# Fitting a nanobody to the UPF0102 protein ENL50_10965

The starting design was a 121-residue nanobody that lay with its third complementarity-determining region (CDR3) against the target, UPF0102 protein ENL50_10965 from a Deltaproteobacteria bacterium. All structures here were modeled, so every effect on binding is a prediction rather than a measurement.

Target sequence: MFFKQKLGEKGEKLARGYLRKKGYRILEERYRTRFGELDLICREGKTIIFVEVRARKLEDGIKVEESIRDRKIEHLVKSAQVWLGRKRLKGFKLRFDLISVNFAIHPPELVHYPGWIQSHLDL

Starting nanobody: EVQLVESGGGLVQAGGFLRLSCELRGSISSKASMAWFRQAPGKEREFVAGMDRDTVYGEFVKGRFTISRDNAKSTVYLQMSSLKPEDTAIYFCARVFPLLGKFKNAIVIYWGRGTQVTVSS

Structure prediction before any mutation:
Amino acid sequence: MFFKQKLGEKGEKLARGYLRKKGYRILEERYRTRFGELDLICREGKTIIFVEVRARKLEDGIKVEESIRDRKIEHLVKSAQVWLGRKRLKGFKLRFDLISVNFAIHPPELVHYPGWIQSHLDL
Amino acid sequence: EVQLVESGGGLVQAGGFLRLSCELRGSISSKASMAWFRQAPGKEREFVAGMDRDTVYGEFVKGRFTISRDNAKSTVYLQMSSLKPEDTAIYFCARVFPLLGKFKNAIVIYWGRGTQVTVSS
């Protein structure tokens, strides 16, 4: 649906600006594989960072960081492996981040969760 | 919501046996790659055993531990035998994705809470 695509595009634009201001170098945008799409692939020093961007305008009490299922995470990781296999990088660390953008707040609230996949399981 | 719930830890004498269980709760594929890690006090978590299509073990295991899965019970096991005091640690079940087929470089998607294993001399 066009409206959801436009909100996602706006969220990704804000995320790109935020990441550039933090000193991250954007390597890829909307990288498609047979397993899905990676929203952003970045580099900070010797770390490759795969960034998932979630944009929303308040959903029925469900927070964006709680809506990711195991299958979606699996497809994100498989897509990252495709990209890594093509680049043949050596000596890099890997990280998966989440950026949540809430458009119900003015200005939009952007929250960055570094290491989100691993942080998702920490109690 | 995905949860990994470990049990079966406890106090055991050297040379003894324990079986650790990891109950997989939530939407986790029955073919998901799973692993056990351990962390002794003051040390980093280290890989113990992993299961993908095949099983893989840390060098220190030397045939003493066996990882297995019972899909009917949604449970992953670590059978431990010939336990030594240096096996004393918190043991963690993990949902992992082996990077380029190797558990040493695995991405950990979910961690369990851990279960304490204490081996007395």
């Amino acid at each position: 649906m066009f409206f959801k695509q436009k909100l996602g595009e706006k969220g990704e634009k804000l995320a790109r600006g935020y990441l550039r201001k933090k000193g991250y170098r954007i390597l890829e945008e909307r990288y498609r594989t047979r397993f899905g799409e990676l929203d952003l692939i970045c580099r900070e020093g010797k770390t490759i960072i795969f960034v998932e961007v979630r944009a929303r305008k308040l959903e029925d009490g469900i927070k964006v960081e709680e809506s990711i299922r195991d299958r979606k995470i699996e497809h994100l990781v498989k897509s990252a492996q495709v990209w890594l296999g093509r680049k043949r990088l050596k000596g890099f660390k890997l990280r998966f981040d989440l950026i949540s953008v809430n458009f119900a707040i003015h200005p939009p609230e952007l929250v960055h969760y570094p290491g989100w996949i691993q942080s998702h399981l920490d109690l | 919501e995905v949860q990994l719930v470990e049990s079966g830890g406890g106090l055991v004498q050297a040379g003894g046996f324990l079986r650790l269980s990891c109950e997989l709760r939530g939407s986790i594929s029955s073919k998901a790659s799973m692993a056990w890690f351990r962390q002794a006090p003051g040390k980093e978590r280290e890989f113990v055993a992993g299961m993908d299509r095949d099983t893989v073990y840390g060098e220190f295991v030397k045939g003493r531990f066996t990882i297995s899965r019972d899909n009917a019970k949604s449970t992953v096991y670590l059978q431990m035998s010939s336990l030594k005091p240096e096996d004393t640690a918190i043991y963690f079940c993990a949902r992992v994705f082996p990077l380029l087929g190797k558990f040493k470089n695995a991405i950990v998607i979910y961690w369990g809470r851990g279960t304490q294993v204490t081996v007395s001399s």

Numbering is sequential along each chain and follows no antibody scheme. Residues belong to the nanobody unless identified as the target's.

In CDR3, Arg95 formed a salt bridge with target Asp70, Phe97 lay against target Glu74 and Val77, and Leu99 met target Gln81 and Leu94. Further along, Ile107 rested on target Val77 and Phe96, and Ile109 on target Ile73. The framework residue Trp111 contacted target Leu121.

## CDR1 and the helix-facing side of CDR3

The first candidate carried Pro98Gly, replacing a CDR3 proline that only grazed target Gln81. It came out behind the starting design in the prediction. Its pose was too uncertain to assign contacts, although exchanging rigid proline for flexible glycine may have loosened the loop. The starting design remained the reference, the best design so far and the basis for the next candidate.

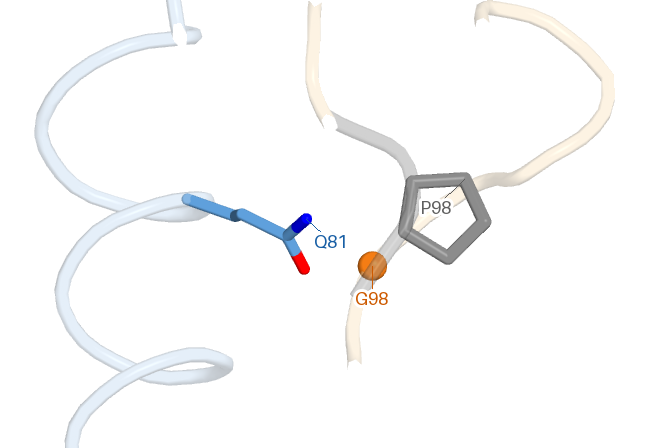
Pro98Gly beside target Gln81, with the old side chain in gray, the new one in orange and the target in blue. These views use one predicted model apiece and draw its polar contacts as dashes; a bond that most other predictions lack is treated as absent in the text.

Ser27Arg altered a CDR1 residue that had no persistent contact with the target. Computed binding was essentially unchanged, and the reference stayed. Arginine found no lasting partner either, which probably explains why its charge mattered so little.

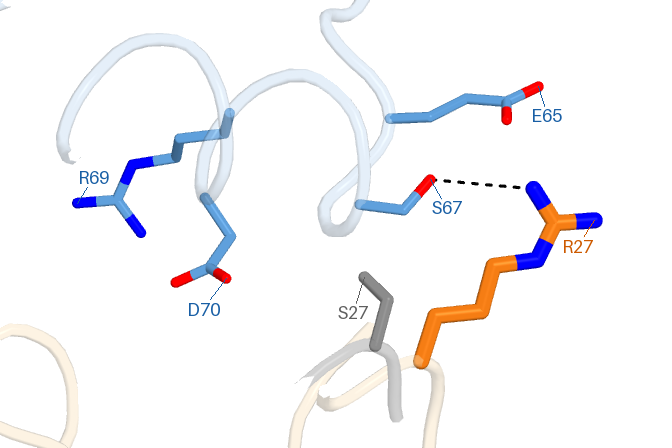
Ser27Arg with target Glu65, Ser67, Arg69 and Asp70.

The next candidate combined Ser27Lys with Arg95Asn and Phe97His, changing the free serine, the partner of target Asp70 and the ring on target Glu74 and Val77. The set was predicted to destabilize the complex and was dropped. No reliable pose emerged. Asparagine cannot form a salt bridge and histidine is more polar than phenylalanine, so either could have contributed.

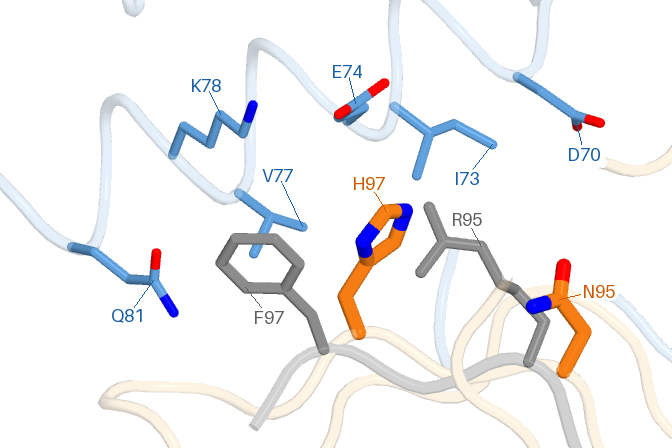
Arg95Asn and Phe97His with target Asp70, Ile73, Glu74 and Val77.

Ser27Arg was then paired with Pro98His and Tyr110Ile. Ser27 had no steady partner, while Pro98 brushed target Gln81 and Tyr110 lightly touched target Arg69 and Asp70. This candidate was a poorer predicted binder and was not kept. Its placement was uncertain, but since Ser27Arg alone had been neutral, the CDR3 substitutions were the likelier cause.

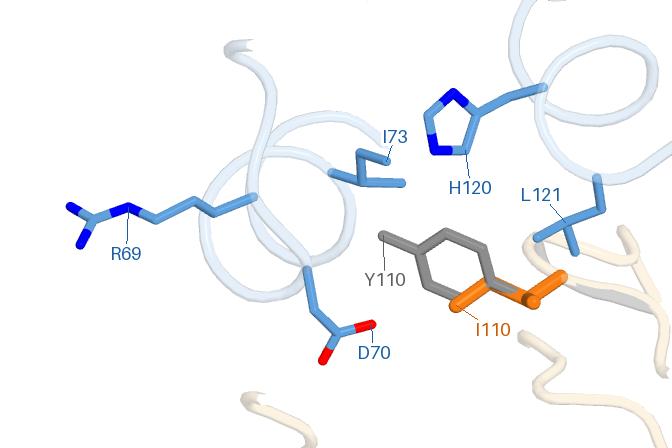
Tyr110Ile, overlaid on the reference pose, with target Arg69, Asp70 and Ile73.

## The base of CDR3 and its neighbors

Ile28His, Ile109Tyr and Tyr110Leu came together. Ile28 in CDR1 made no steady contact, Ile109 sat on target Ile73, and Tyr110 skimmed target Arg69 and Asp70. Computed binding went down, leaving the reference in place. A tyrosine may have been too bulky beside target Ile73, but without a dependable pose the cause remained open.

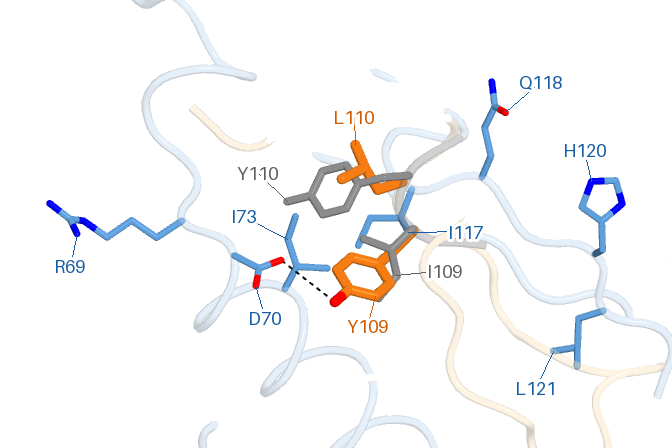
Ile109Tyr and Tyr110Leu with target Arg69, Asp70, Ile73 and Gln118.

Ile109Pro changed only the residue resting on target Ile73. It was predicted to stabilize the complex, and this candidate became the reference. Proline preserved the contact, while neighboring Tyr110 gained a hydrogen bond to the backbone of target Ile68 and settled against target Ile73. Proline offers a small nonpolar surface and restricts the backbone, which may have positioned the tyrosine.

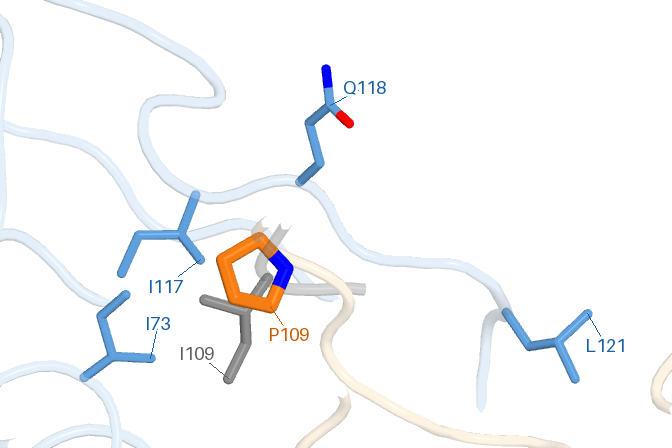
Ile109Pro with target Ile73, Ile117, Gln118 and Leu121.

The following candidate carried Gly101Tyr, Lys104Val and Pro109Leu. Gly101 had glancing contact with target Gln81, as Lys104 did with target His120 and Leu121, and Pro109 lay on target Ile73. It came out behind in the prediction and was set aside. It could not be placed reliably, and losing the proline's restraint was only one possible explanation.

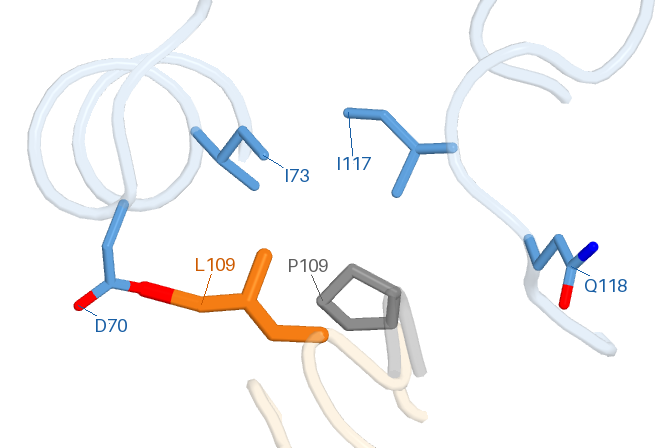
Pro109Leu with target Asp70, Ile73, Ile117 and Gln118.

Arg95Ala, Phe97Leu and Pro98Ser replaced the arginine paired with target Asp70, the ring now spanning target Ile73, Glu74 and Val77, and the proline near target Gln81. Computed binding went down sharply, and the reference stood. The new contacts could not be established. Removing a charge, an aromatic surface and a backbone restraint at once plausibly undermined the fit to the target helix.

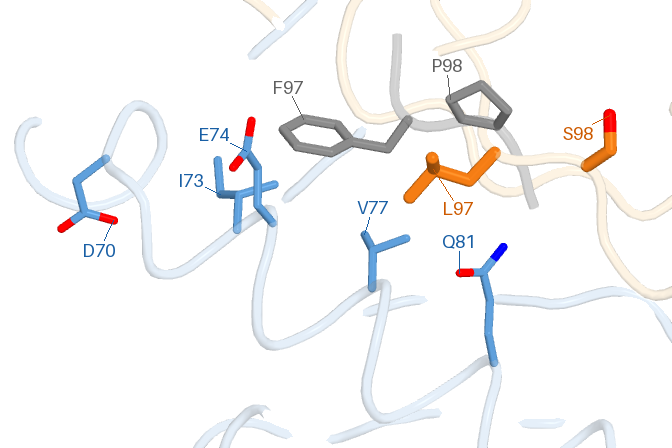
Phe97Leu and Pro98Ser with target Ile73, Glu74, Val77 and Gln81.

## The flanks of CDR3 and the target's C-terminal segment

Ser33Gly, Leu100Phe and Val108Met were introduced together. Ser33 in CDR1 had no regular partner, and Leu100 made a backbone hydrogen bond to target Gln81. Val108 paired its backbone with that of target Gln118 and leaned on target His120. The candidate was a far better predicted binder and became the reference.

Phe100 kept the hydrogen bond and added packing against target Gln81 and Leu84. Met108 exchanged the valine's contacts for one with target Leu121, while Gly33 remained unengaged. Elsewhere, Ile107 reached target Gln118 and Tyr110 pressed against target Asp70, although Ala106 lost its backbone hydrogen bond with target His120. Broader coverage of the helix by the phenyl ring was a reasonable explanation, but no substitution was tested alone.

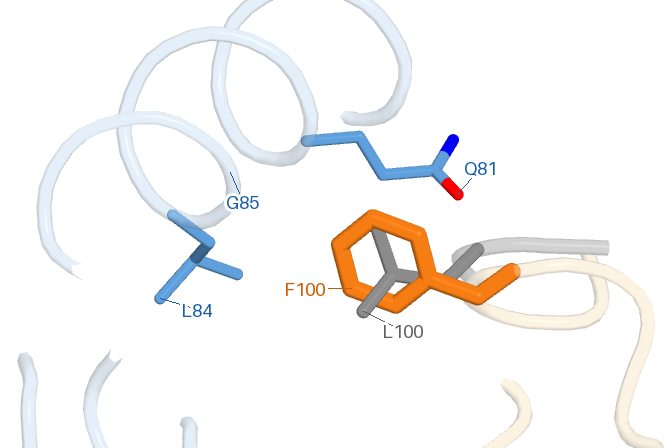
Leu100Phe with target Gln81, Leu84 and Gly85.

Next came Ser27Asn, Ile107Val and Met108Trp. Ser27 now just reached target Asp70, Ile107 contacted target Val77, Phe96 and Gln118, and Met108 lay on target Leu121. The combination came out ahead in the prediction and was carried forward as the reference.

Val107 nestled among target Val77, Phe96, Ile117, Ser119 and Leu121. Trp108 restored the backbone pairing with target Gln118 and lay along target residues 118 to 120, whereas Asn27 merely brushed target Arg69 and Asp70. Leu99 and Asn105 gained contact with target Leu121, Asn105 hydrogen-bonded to the backbone of target Asp122, and Ala106 again paired with target His120. Together, the smaller side chain at 107 and the broad ring at 108 may have let the two backbones align more closely.

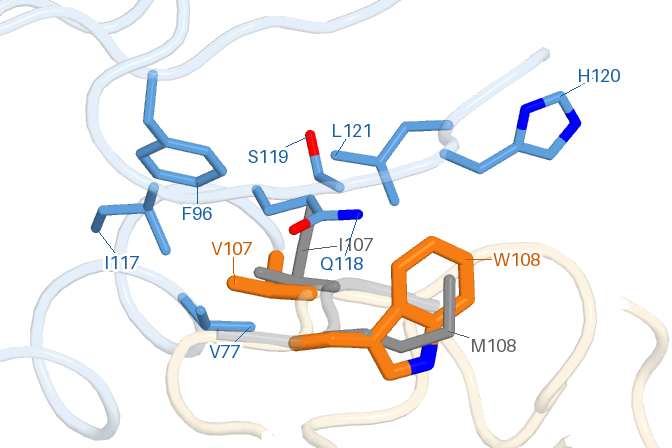
Ile107Val and Met108Trp with target Val77, Phe96 and Ile117 through Leu121.

Another candidate combined Lys31Ser, Ala106Pro and Trp108Met. Lys31 in CDR1 had no consistent contact, Ala106 paired with the backbone of target His120, and Trp108 covered target Gln118 through His120. These substitutions were predicted to destabilize the complex greatly and were discarded. Ser31 stayed unengaged, Pro106 only skimmed target residues 119 to 121, and Met108 retained just the backbone bond to target Gln118. Asn105 also lost its bond to target Asp122. Both the proline and the loss of the ring could have weakened this edge.

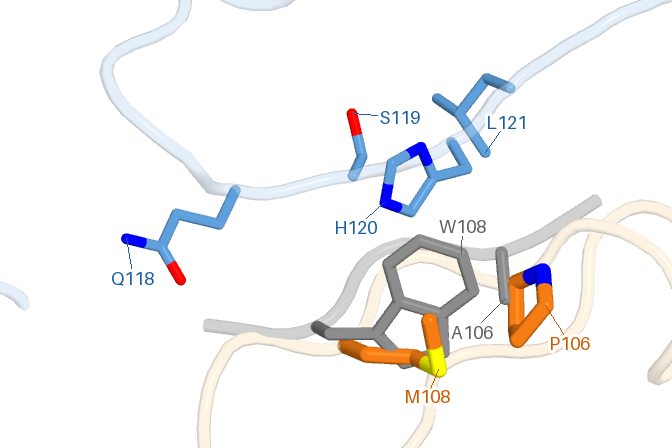
Ala106Pro and Trp108Met with target Gln118, Ser119, His120 and Leu121.

Asn27Asp, Phe97Pro and Leu99Ile followed. Asn27 had lightly touched target Arg69 and Asp70, Phe97 had covered target Ile73, Glu74 and Val77, and Leu99 had met target Gln81, Leu84 and Leu121. The result was a much poorer predicted binder, so the reference held. No trustworthy pose was available. Possible causes included the missing ring, a distorted loop and repulsion between Asp27 and target Asp70.

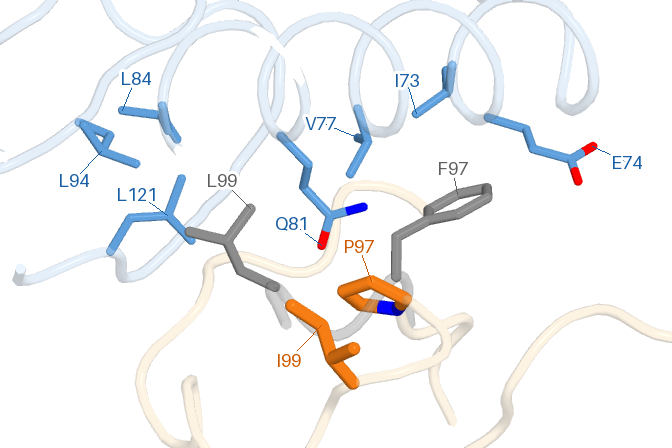
Phe97Pro and Leu99Ile, overlaid on the reference pose, with target Ile73, Glu74, Val77, Gln81 and Leu84.

## The middle of CDR3 and nearby CDR1

Ile28Val, Phe103Trp and Ala106Pro changed, respectively, a residue grazing target Asp70, one without a stable contact and the backbone partner of target His120. This candidate came out far behind in the prediction and was not retained. Val28 and Trp103 behaved like their predecessors, and Pro106 still made a backbone hydrogen bond to target His120. Lys102 took over contacts with target Leu121 and Asp122 from Asn105, which shifted to target His120, while Val107 lost target Ile117. The rearrangement suggested a less favorable fit around the proline.

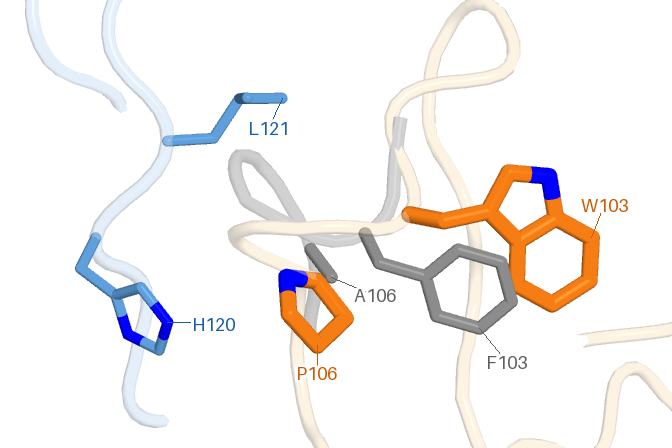
Phe103Trp and Ala106Pro with target His120 and Leu121.

Ala106Pro was then made alone, again at the residue paired with target His120. Computed binding went down steeply, and the reference was unchanged. Pro106 made only faint contact with target Gln118. Asn105 lost its bond to target Asp122, Val107 left target Phe96, and Phe97 left target Val77. A new salt bridge from Arg95 to target Glu74 did not compensate, nor did contacts of Phe97 with target Asp70 and Trp108 with target Ile73.

This substitution was thus sufficient for a large predicted loss. Proline lacks an amide hydrogen and constrains the chain, so it probably disrupted the backbone alignment even where one hydrogen bond survived. Every candidate containing Pro106 lost the bond between Asn105 and target Asp122.

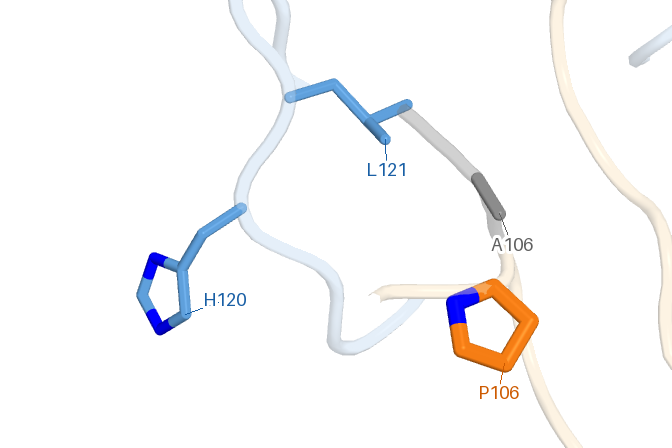
Ala106Pro with target His120 and Leu121.

Lys31Ser was also made alone, at a CDR1 position with no lasting target contact. Predicted binding stayed about level, and the substitution was not adopted. Serine likewise found no partner, although Trp108 lost its packing against target Gln118. Lys31Ser had therefore probably contributed little to the earlier loss.

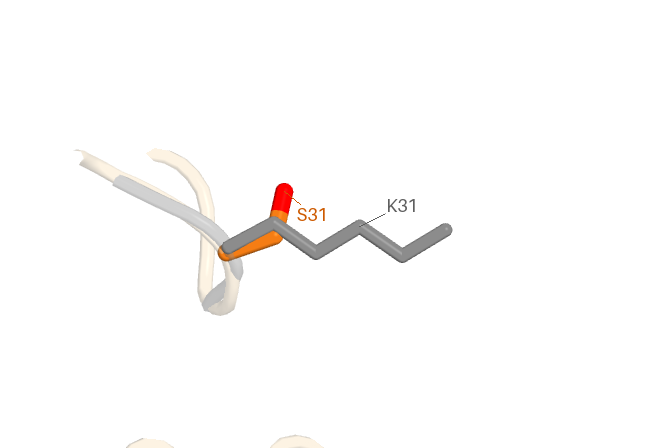
Lys31Ser, with no target residue near enough to be drawn.

## The whole interface

The best design carried Ser27Asn, Ser33Gly, Leu100Phe, Ile107Val, Val108Trp and Ile109Pro. It was a far better predicted binder than the starting nanobody, although its interface was modeled with only moderate confidence.

Final nanobody: EVQLVESGGGLVQAGGFLRLSCELRGNISSKAGMAWFRQAPGKEREFVAGMDRDTVYGEFVKGRFTISRDNAKSTVYLQMSSLKPEDTAIYFCARVFPLFGKFKNAVWPYWGRGTQVTVSS

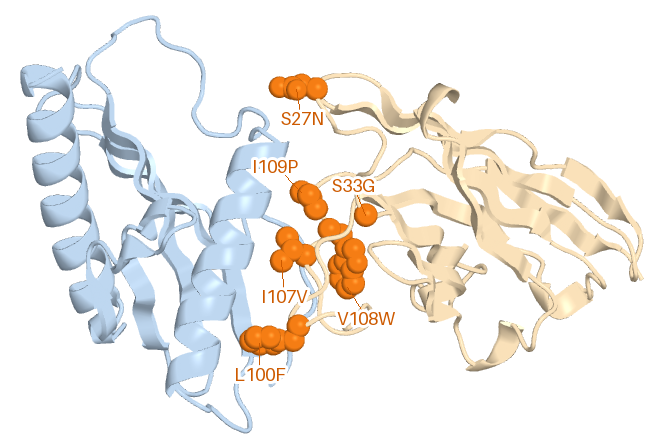
The final complex, with the target in pale blue, the nanobody in pale orange and the side chains that differ from the start as orange spheres.

Along the target's helical face, the predictions favored a positive charge at nanobody position 95 opposite target Asp70, aromatic rings at 97 and 100, and a nonpolar leucine at 99. Proline at 109 suited target Ile73, with Tyr110 hydrogen-bonding to the backbone of target Ile68 and Asp70. Along the target's C-terminal segment, they favored a polar Asn105, an Ala106 free to pair its backbone, a compact hydrophobic residue at 107 and a broad aromatic at 108, supported by Trp111 on target Gln118. Most of these preferences rested on grouped substitutions or modeled contacts alone.

The clearest things to avoid were proline at 106 and glycine at 98, and combinations that removed Arg95, Phe97 or Tyr110 also lowered computed binding. Single substitutions in CDR1 made little difference. Overall, the predictions favored a CDR3 that covered the target helix with nonpolar side chains while pairing its backbone with target Gln118 and His120.